Student: A tryptophan lies on a strand of this site, which also takes in helical and loop residues. The target is the molybdopterin synthase catalytic subunit from Chlorobiaceae, and the binder is an antibody Fv.

Target: MISAHITIDRIDSWEFDMAASGSLGAELRFNGIVRDMEAGNRIGALHYEHYEGMAEQELRRIAGMAVERFSLEALHCVHRVGSIPVGESAVVVLVRSKHRGESLQALAWFMDELKQVVPIWKVGSSPA

Starting design: VH: QITLKESGPTLVKPTQTLTLTCTFSGFELVNIDDGISWIRQPPGKALEWLASINGFDLEFYNPSLKSRLTVTKDTSKNQVVLTMTNMDPVDTATYYCARSVDDVLLYWGQGTLVTVSS VL: DIQMTQSPSSLSTSVGDRVTITCRASQDIFMKVAWYQQKPGKAPKLLIYDARSLASGVASRFSGSGSGTDFTFTISSLQPEDVATYFCQQYRRRPYTFGQGTKLEIK

Predicted starting complex, target first:
């Protein structure tokens, strides 16, 4: 089970639609939160652009790869674009598996793949 | 204050294994977006990225050198170690370690010149 | 691998002049380019990241621009302390790669 979304809306409390399962032993939620420092500069917000269409397609593709590679039950992802204030989430990932090891490994792998292949990038920042 | 310092031999014979240590302070290498990278610069030539390790112990290597490189981390000593096997005179370079955040190399060590010669 | 082609390889100019250095990436790197200054016998120093963002403590005479494959680094008014070699670097995809450098001198 996979899903991938891109939105300009706030995602900090994003809820993914999921059925209950008796076979799950782990559920891991990750929030990638905008911090107030970037390369030694104090900032108030980050600004992201994306390659519309392609970014969501690539997110969905690497989510599917993670599910296969780590034998996950599910990986769901939402990435925010536009202007993201400090303290708000830029990305939320939810991973489900039988045992915690699969989810922990999958999250680390997925976040690195996202950075390497998904065309979402910072275009600038605003001062605090 | 963030500091990084490279240490190890300055002269290595061909075929020997080079081991370099990066000792750092002023930050903890604990999250996925923070890393220590090894970069070398042959005299008068471009910089070349060699390897990186992040706070989640993910290791990344330049594919052209992958079979010769190992990067490891000792968090109890604030050290990252680079090992490079089968050294050759063309590997003569200044070797740097640098702290990366989101793959940007923000802080560099002073570098150490390694000469490979008979 | 993504190749970074930097131009010119060397430049000699006068204090107060505008300096322009370019980098071309062999593939789209969006804005994932950094510019470094390296003085003789010293480690590189980050000046610009994400194509146009100034690193902390870097003088405002330094700037960067561009997106996609073509990037420009500018010194608006050259100062004596700016004698150095300047490098671009892409970090869009591993292996991360550098331009061959531009040696900047004052005549």
């Amino acid at each position: 089970m996979i899903s991938a979304h891109i939105t300009i809306d706030r995602i900090d409390s994003w809820e993914f639609d999921m059925a209950a399962s008796g076979s799950l032993g782990a559920e891991l939620r990750f929030n990638g939160i905008v911090r107030d420092m970037e390369a030694g500069n104090r900032i108030g917000a980050l600004h992201y652009e994306h390659y519309e269409g392609m970014a969501e397609q690539e997110l969905r593709r690497i989510a599917g790869m993670a599910v296969e590679r780590f034998s996950l039950e599910a990986l769901h992802c939402v990435h925010r674009v536009g202007s993201i204030p400090v303290g708000e989430s830029a990305v939320v990932v939810l991973v489900r598996s039988k045992h915690r090891g699969e989810s922990l490994q999958a999250l680390a792998w997925f976040m690195d793949e996202l950075k390497q292949v998904v065309p979402i990038w910072k275009v600038g920042s605003s001062p605090a | 204050q963030i500091t990084l310092k490279e240490s190890g031999p300055t002269l290595v014979k061909p075929t020997q294994t080079l081991t370099l240590t990066c000792t750092f302070s002023g930050f903890e290498l604990v999250n996925i977006d923070d890393g220590i990278s090894w970069i070398r610069q042959p005299p008068g030539k471009a910089l070349e990225w060699l390897a990186s390790i992040n706070g989640f112990d993910l290791e990344f290597y330049n594919p052209s050198l992958k079979s010769r490189l190992t990067v490891t981390k000792d968090t109890s000593k604030n050290q990252v170690v680079l090992t490079m096997t089968n050294m050759d005179p063309v590997d003569t370079a200044t070797y740097y370690c640098a702290r990366s955040v989101d793959d940007v190399l923000l802080y560099w060590g002073q570098g150490t010149l390694v000469t490979v010669s008979s | 691998d993504i190749q970074m082609t930097q131009s010119p390889s060397s430049l000699s100019t006068s204090v107060g002049d505008r300096v322009t250095i370019t980098c071309r990436a062999s593939q789209d790197i969006f804005m994932k380019v950094a510019w470094y200054q390296q003085k003789p016998g010293k480690a590189p120093k980050l000046l610009i990241y994400d194509a146009r963002s100034l690193a902390s403590g870097v003088a405002s005479r330094f700037s960067g621009s561009g997106s996609g494959t073509d990037f420009t680094f500018t010194i608006s008014s050259l100062q004596p302390e700016d004698v150095a070699t300047y490098f671009c670097q892409q970090y869009r995809r591993r292996p991360y790669t550098f331009g061959q450098g531009t040696k900047l001198e004052i005549k």

Tutor: Every structure and binding outcome here is a computed prediction, not a measurement. H: and L: mark the binder's heavy and light chains, and target residues have no prefix. Numbering is sequential along each chain.

Student: Consider H:Ile32 to Phe with L:Arg93 to Lys. Does this step raise, lower or preserve binding?

Tutor: It raises predicted binding greatly, and both substitutions enter the working design. In CDR-H1, isoleucine reaches only Ala108, while phenylalanine also covers Met111 and Asp112 along the helix. In CDR-L3, lysine only grazes Gln116, losing arginine's hydrogen bond to its backbone, and H:Leu58 slips off Ala108. The ring's broader coverage may explain the gain, but neither substitution is tested alone.

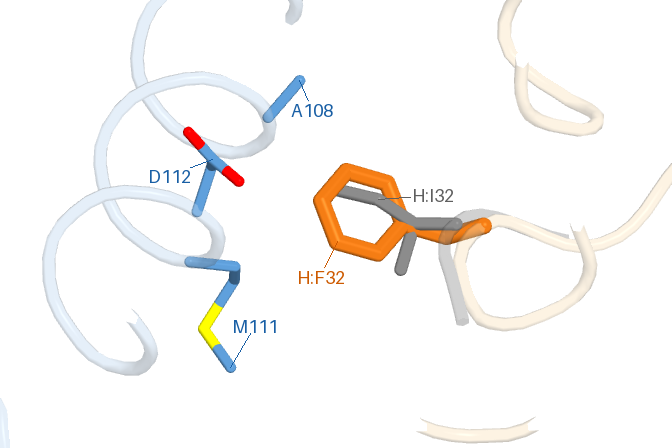
H:Ile32 to Phe, with the old side chain gray, the new one orange, and target residues Ala108, Met111 and Asp112 blue. Dashes in these pictures mark polar contacts in a single prediction; the text follows the consensus of the predictions, so the two can differ.

Student: What is the expected affinity change for H:Val101 to Asp with H:Val104 to Leu?

Tutor: A predicted increase, so both are kept. Neither CDR-H3 valine has a lasting target contact. The aspartate forms a salt bridge with Arg35, and the leucine brushes Ala39. Charge pairing could help, though the contributions cannot be separated.

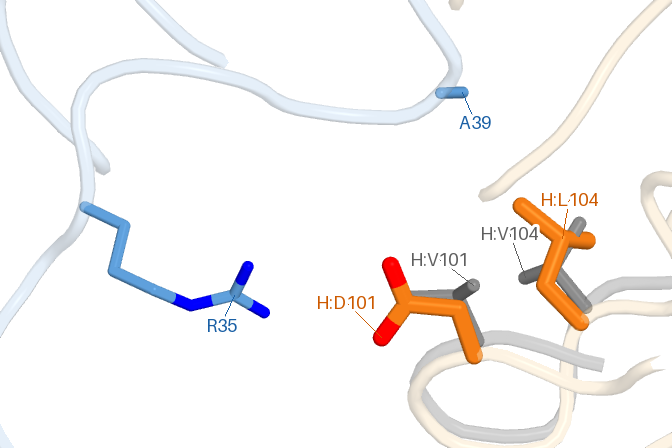
H:Val101 to Asp and H:Val104 to Leu, with Arg35 and Ala39.

Student: If the binder carried L:Arg92 to Val, would binding get stronger?

Tutor: No, it is predicted to weaken sharply, so arginine stays. From CDR-L3, it hydrogen-bonds to the backbone of Lys115, Gln116 and Val117 and rests against Val117. Valine, short and without side-chain donors, only skims Lys115 and Gln116, which probably accounts for the loss.

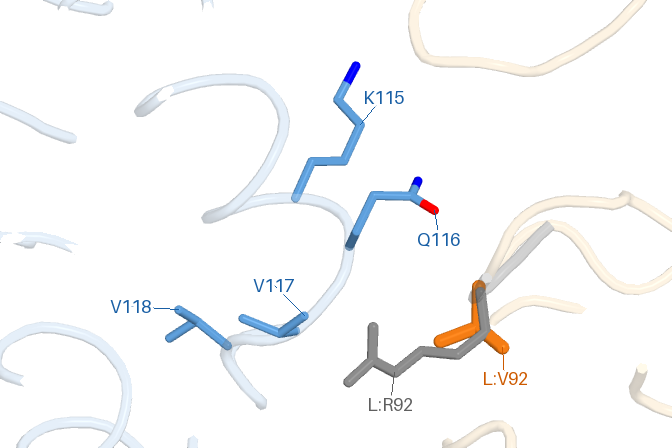
L:Arg92 to Val, with Lys115, Gln116, Val117 and Val118.

Student: Predict the consequence of H:Leu104 to Met for target engagement.

Tutor: Probably no change, and leucine remains. Its contact with Ala39 is marginal, and methionine makes no persistent contact, so little seems to be at stake.

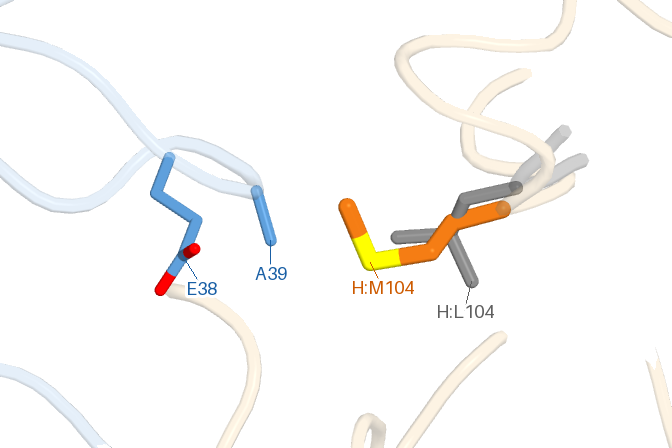
H:Leu104 to Met, with Glu38 and Ala39.

Student: Does L:Tyr49 to Lys leave the target bound more firmly than the working design does?

Tutor: No, far less firmly in the prediction, so it is dropped. This framework tyrosine hydrogen-bonds to Glu38 and Asn41 and lies against Glu38 and Ala39. Lysine keeps the packing but trades those hydrogen bonds for a salt bridge with Glu38. Elsewhere, L:Lys32 gains contact with Trp121, while L:Asp50 loses its salt bridge with Lys122. A complementary charge apparently cannot repay those losses.

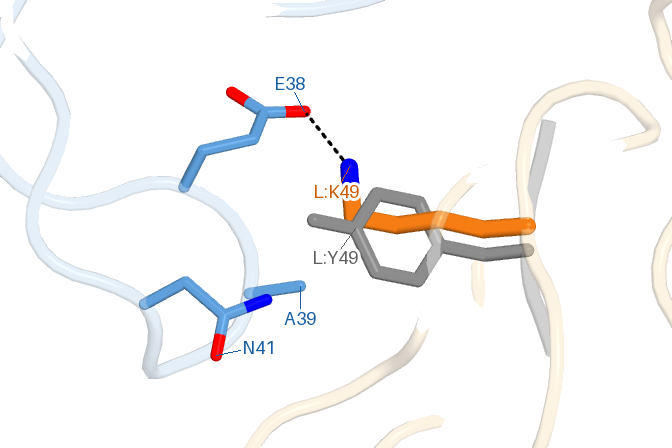
L:Tyr49 to Lys, with Glu38, Ala39 and Asn41.

Student: Where does H:Phe60 to Tyr with L:Arg92 to Lys stand relative to the working design?

Tutor: Far behind in predicted binding, and neither is kept. Either ring in CDR-H2 sits against Asp112. Lysine bonds to the backbone of Lys115 and Val118, giving up arginine's hold on Gln116 and Val117. Together with the valine result, this suggests that arginine's broad, donor-rich tip suits the helix end, although the tyrosine may share the blame.

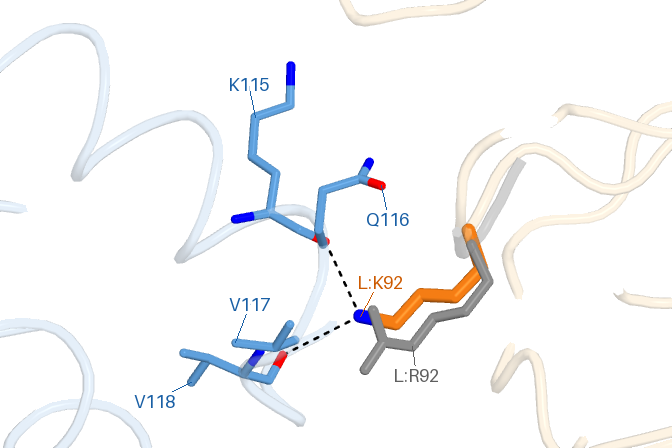
L:Arg92 to Lys, with Lys115, Gln116, Val117 and Val118.

Student: Consider H:Phe56 to Met. Does it raise, lower or preserve binding?

Tutor: It preserves predicted binding, and the working design is unchanged. Neither side chain at this CDR-H2 position settles against the target, so the exchange appears to add and remove little.

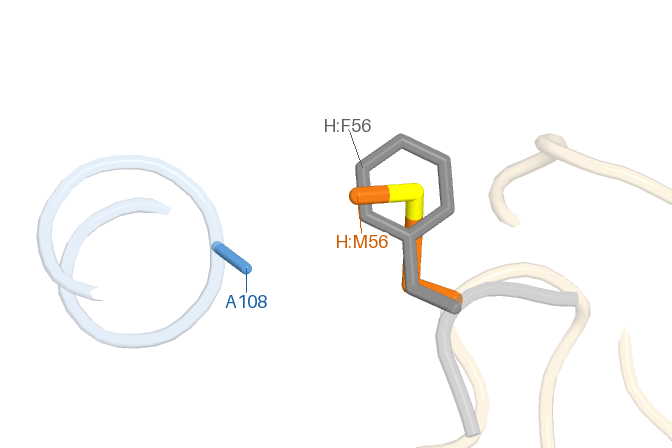
H:Phe56 to Met, with Ala108.

Student: What affinity change is expected for L:Leu54 to Asn?

Tutor: None to speak of is predicted, so leucine stays. This CDR-L2 residue hydrogen-bonds to Asn41 through its own backbone, as does asparagine, which may be why the side chain matters little.

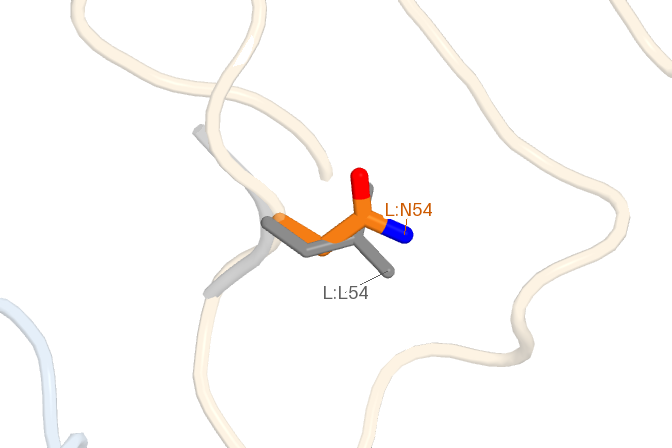
L:Leu54 to Asn, with no target residue near enough to draw.

Student: With H:Asp103 to Ile, would binding get stronger?

Tutor: No, modelled binding weakens greatly, and the substitution is discarded. Aspartate in CDR-H3 forms a salt bridge with Lys115. The isoleucine variant cannot be placed reliably on the target, so its contacts cannot tell us why.

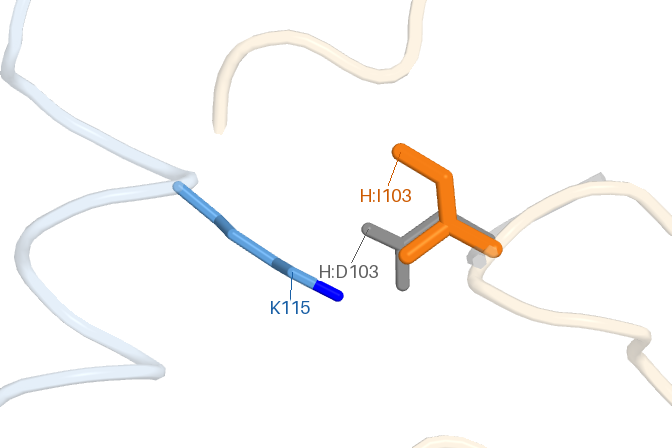
H:Asp103 to Ile, with Lys115.

Student: Predict what H:Phe56 to Trp does to target engagement.

Tutor: Stronger engagement is predicted, and tryptophan joins the working design. Where phenylalanine has no stable contact, it lies against Leu107 and Ala108. The larger indole plausibly reaches a nonpolar helix surface that both phenylalanine and methionine miss.

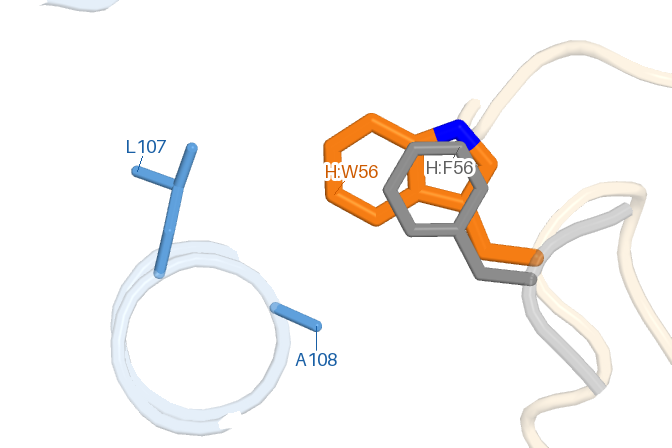
H:Phe56 to Trp, with Leu107 and Ala108.

Student: I'm curious whether H:Asp103 to Gly leaves the target bound more firmly.

Tutor: Yes, more firmly by prediction, so glycine is carried forward. The contacts do not explain it. Glycine gives up the salt bridge with Lys115 and makes no regular contact. H:Asp101 also loses its bridge with Arg35, and H:Asp102 its bridges with Lys115 and Lys122. Perhaps the loop benefits from glycine's backbone freedom and cannot accommodate branched isoleucine. Lost charge alone cannot explain both results.

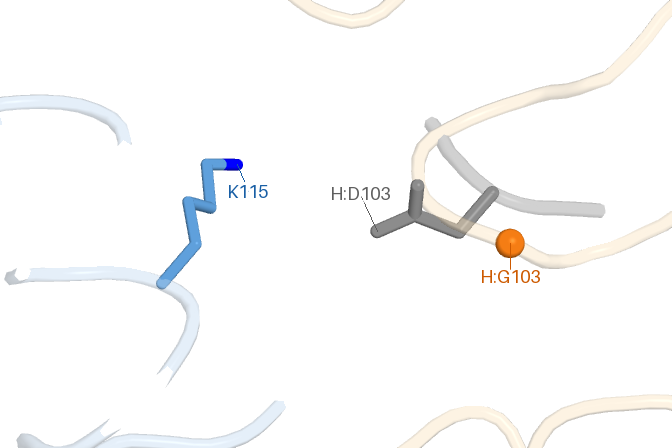
H:Asp103 to Gly, with Lys115.

Student: Where does H:Asp33 to Trp with L:Phe30 to Val stand against the working design?

Tutor: Far behind in computed binding, so both are dropped. In CDR-H1, tryptophan exchanges a salt bridge with Lys115 for contact with the target's Phe30 and Gly32. In CDR-L1, valine still touches Trp121 but loses Pro119. H:Asp102 regains Lys115 and L:Ser56 meets Asn41, yet L:Met31 leaves Trp121, L:Asp50 loses its packing against Lys122, and L:Arg92 loses its bond to Val117. Either the missing charge or the smaller light-chain side chain could contribute.

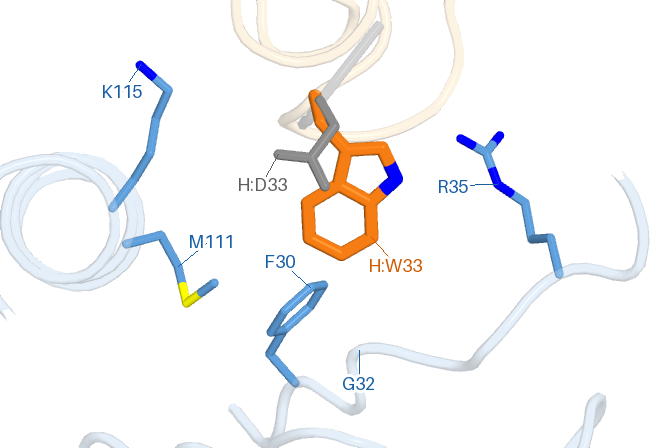
H:Asp33 to Trp, with the target's Phe30, Gly32, Arg35, Met111 and Lys115.

Student: Consider H:Leu106 to Val. Is binding raised, lowered or preserved?

Tutor: Preserved, as modelled, and leucine is retained. Both side chains meet Ala39 from CDR-H3, so the smaller one seems sufficient. L:Ser56 gains a backbone hydrogen bond to Asn41 without evident benefit.

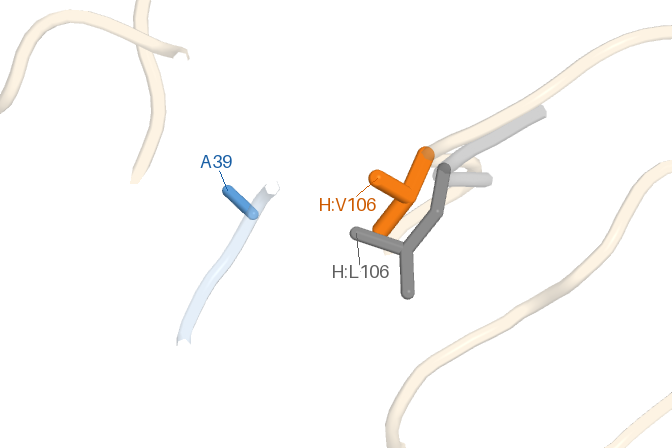
H:Leu106 to Val, with Ala39.

Student: What is the expected affinity change for H:Leu58 to Tyr with H:Tyr107 to Lys?

Tutor: A large predicted decrease, and neither is adopted. In the working design, the CDR-H2 leucine is back against Ala108, and the CDR-H3 tyrosine lightly touches Ala39 and Gly40. The variant has no trustworthy bound arrangement, so the cause remains open.

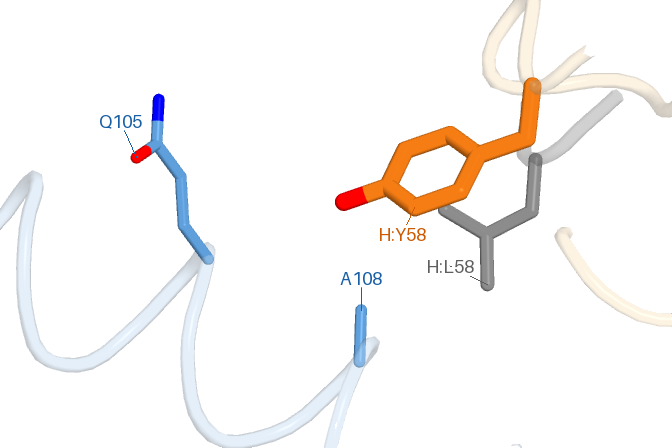
H:Leu58 to Tyr, with Gln105 and Ala108.

Student: If the binder carried L:Arg94 to Tyr, would it bind more strongly?

Tutor: No, predicted binding is much weaker, so arginine stays. Tyrosine in CDR-L3 keeps the backbone hydrogen bond and packing with Gln116 but loses the salt bridge with Asp112. That points to the positive charge as the important feature.

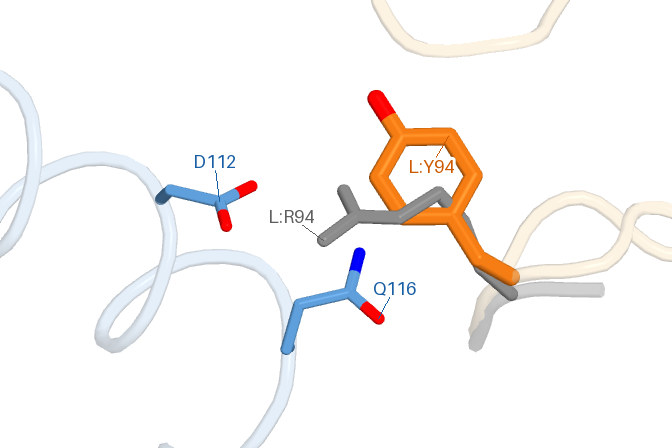
L:Arg94 to Tyr, with Asp112 and Gln116.

Student: Which design is best overall?

Tutor: The one carrying H:Phe32, H:Trp56, H:Asp101, H:Gly103, H:Leu104 and L:Lys93. Its predicted binding is far better than the starting design's, and its interface is confidently modelled.

Final design: VH: QITLKESGPTLVKPTQTLTLTCTFSGFELVNFDDGISWIRQPPGKALEWLASINGWDLEFYNPSLKSRLTVTKDTSKNQVVLTMTNMDPVDTATYYCARSDDGLLLYWGQGTLVTVSS VL: DIQMTQSPSSLSTSVGDRVTITCRASQDIFMKVAWYQQKPGKAPKLLIYDARSLASGVASRFSGSGSGTDFTFTISSLQPEDVATYFCQQYRKRPYTFGQGTKLEIK

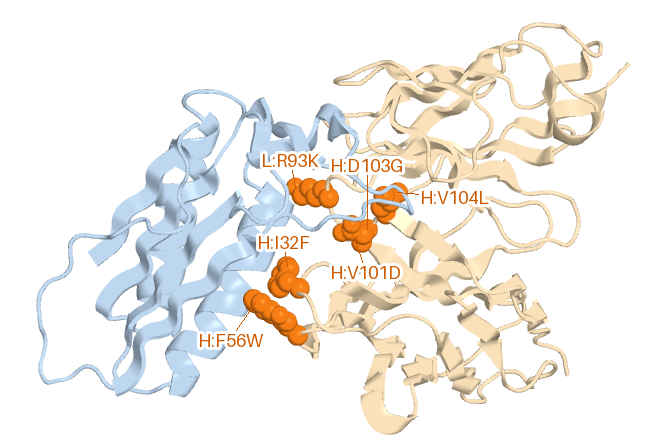
The whole final complex, with the target pale blue, the binder pale orange, and side chains that differ from the start as orange spheres.

Student: What does this target want from a binder?

Tutor: The predictions favor large aromatics against the helix. H:Trp56 covers Leu107, Ala108, Met111 and the target's Phe30 in the final design, and H:Phe32, tested only in a pair, covers Met111 and Asp112. They favor L:Arg92 for the backbone from Lys115 to Val117, L:Arg94 for the charge of Asp112, and L:Tyr49 for the Glu38 loop. H:Asp33 opposite Lys115 and L:Phe30 against Pro119 and Trp121 look worth keeping, though they are only changed together.

In CDR-H3, the predictions prefer glycine at H:103, even at the cost of salt bridges, and disfavor isoleucine there. The substitutions tried at H:104, H:106 and L:54 on their own matter little. What the predictions advise against is giving up the light chain's hydrogen bonds and charge pairs, even when a new salt bridge is on offer.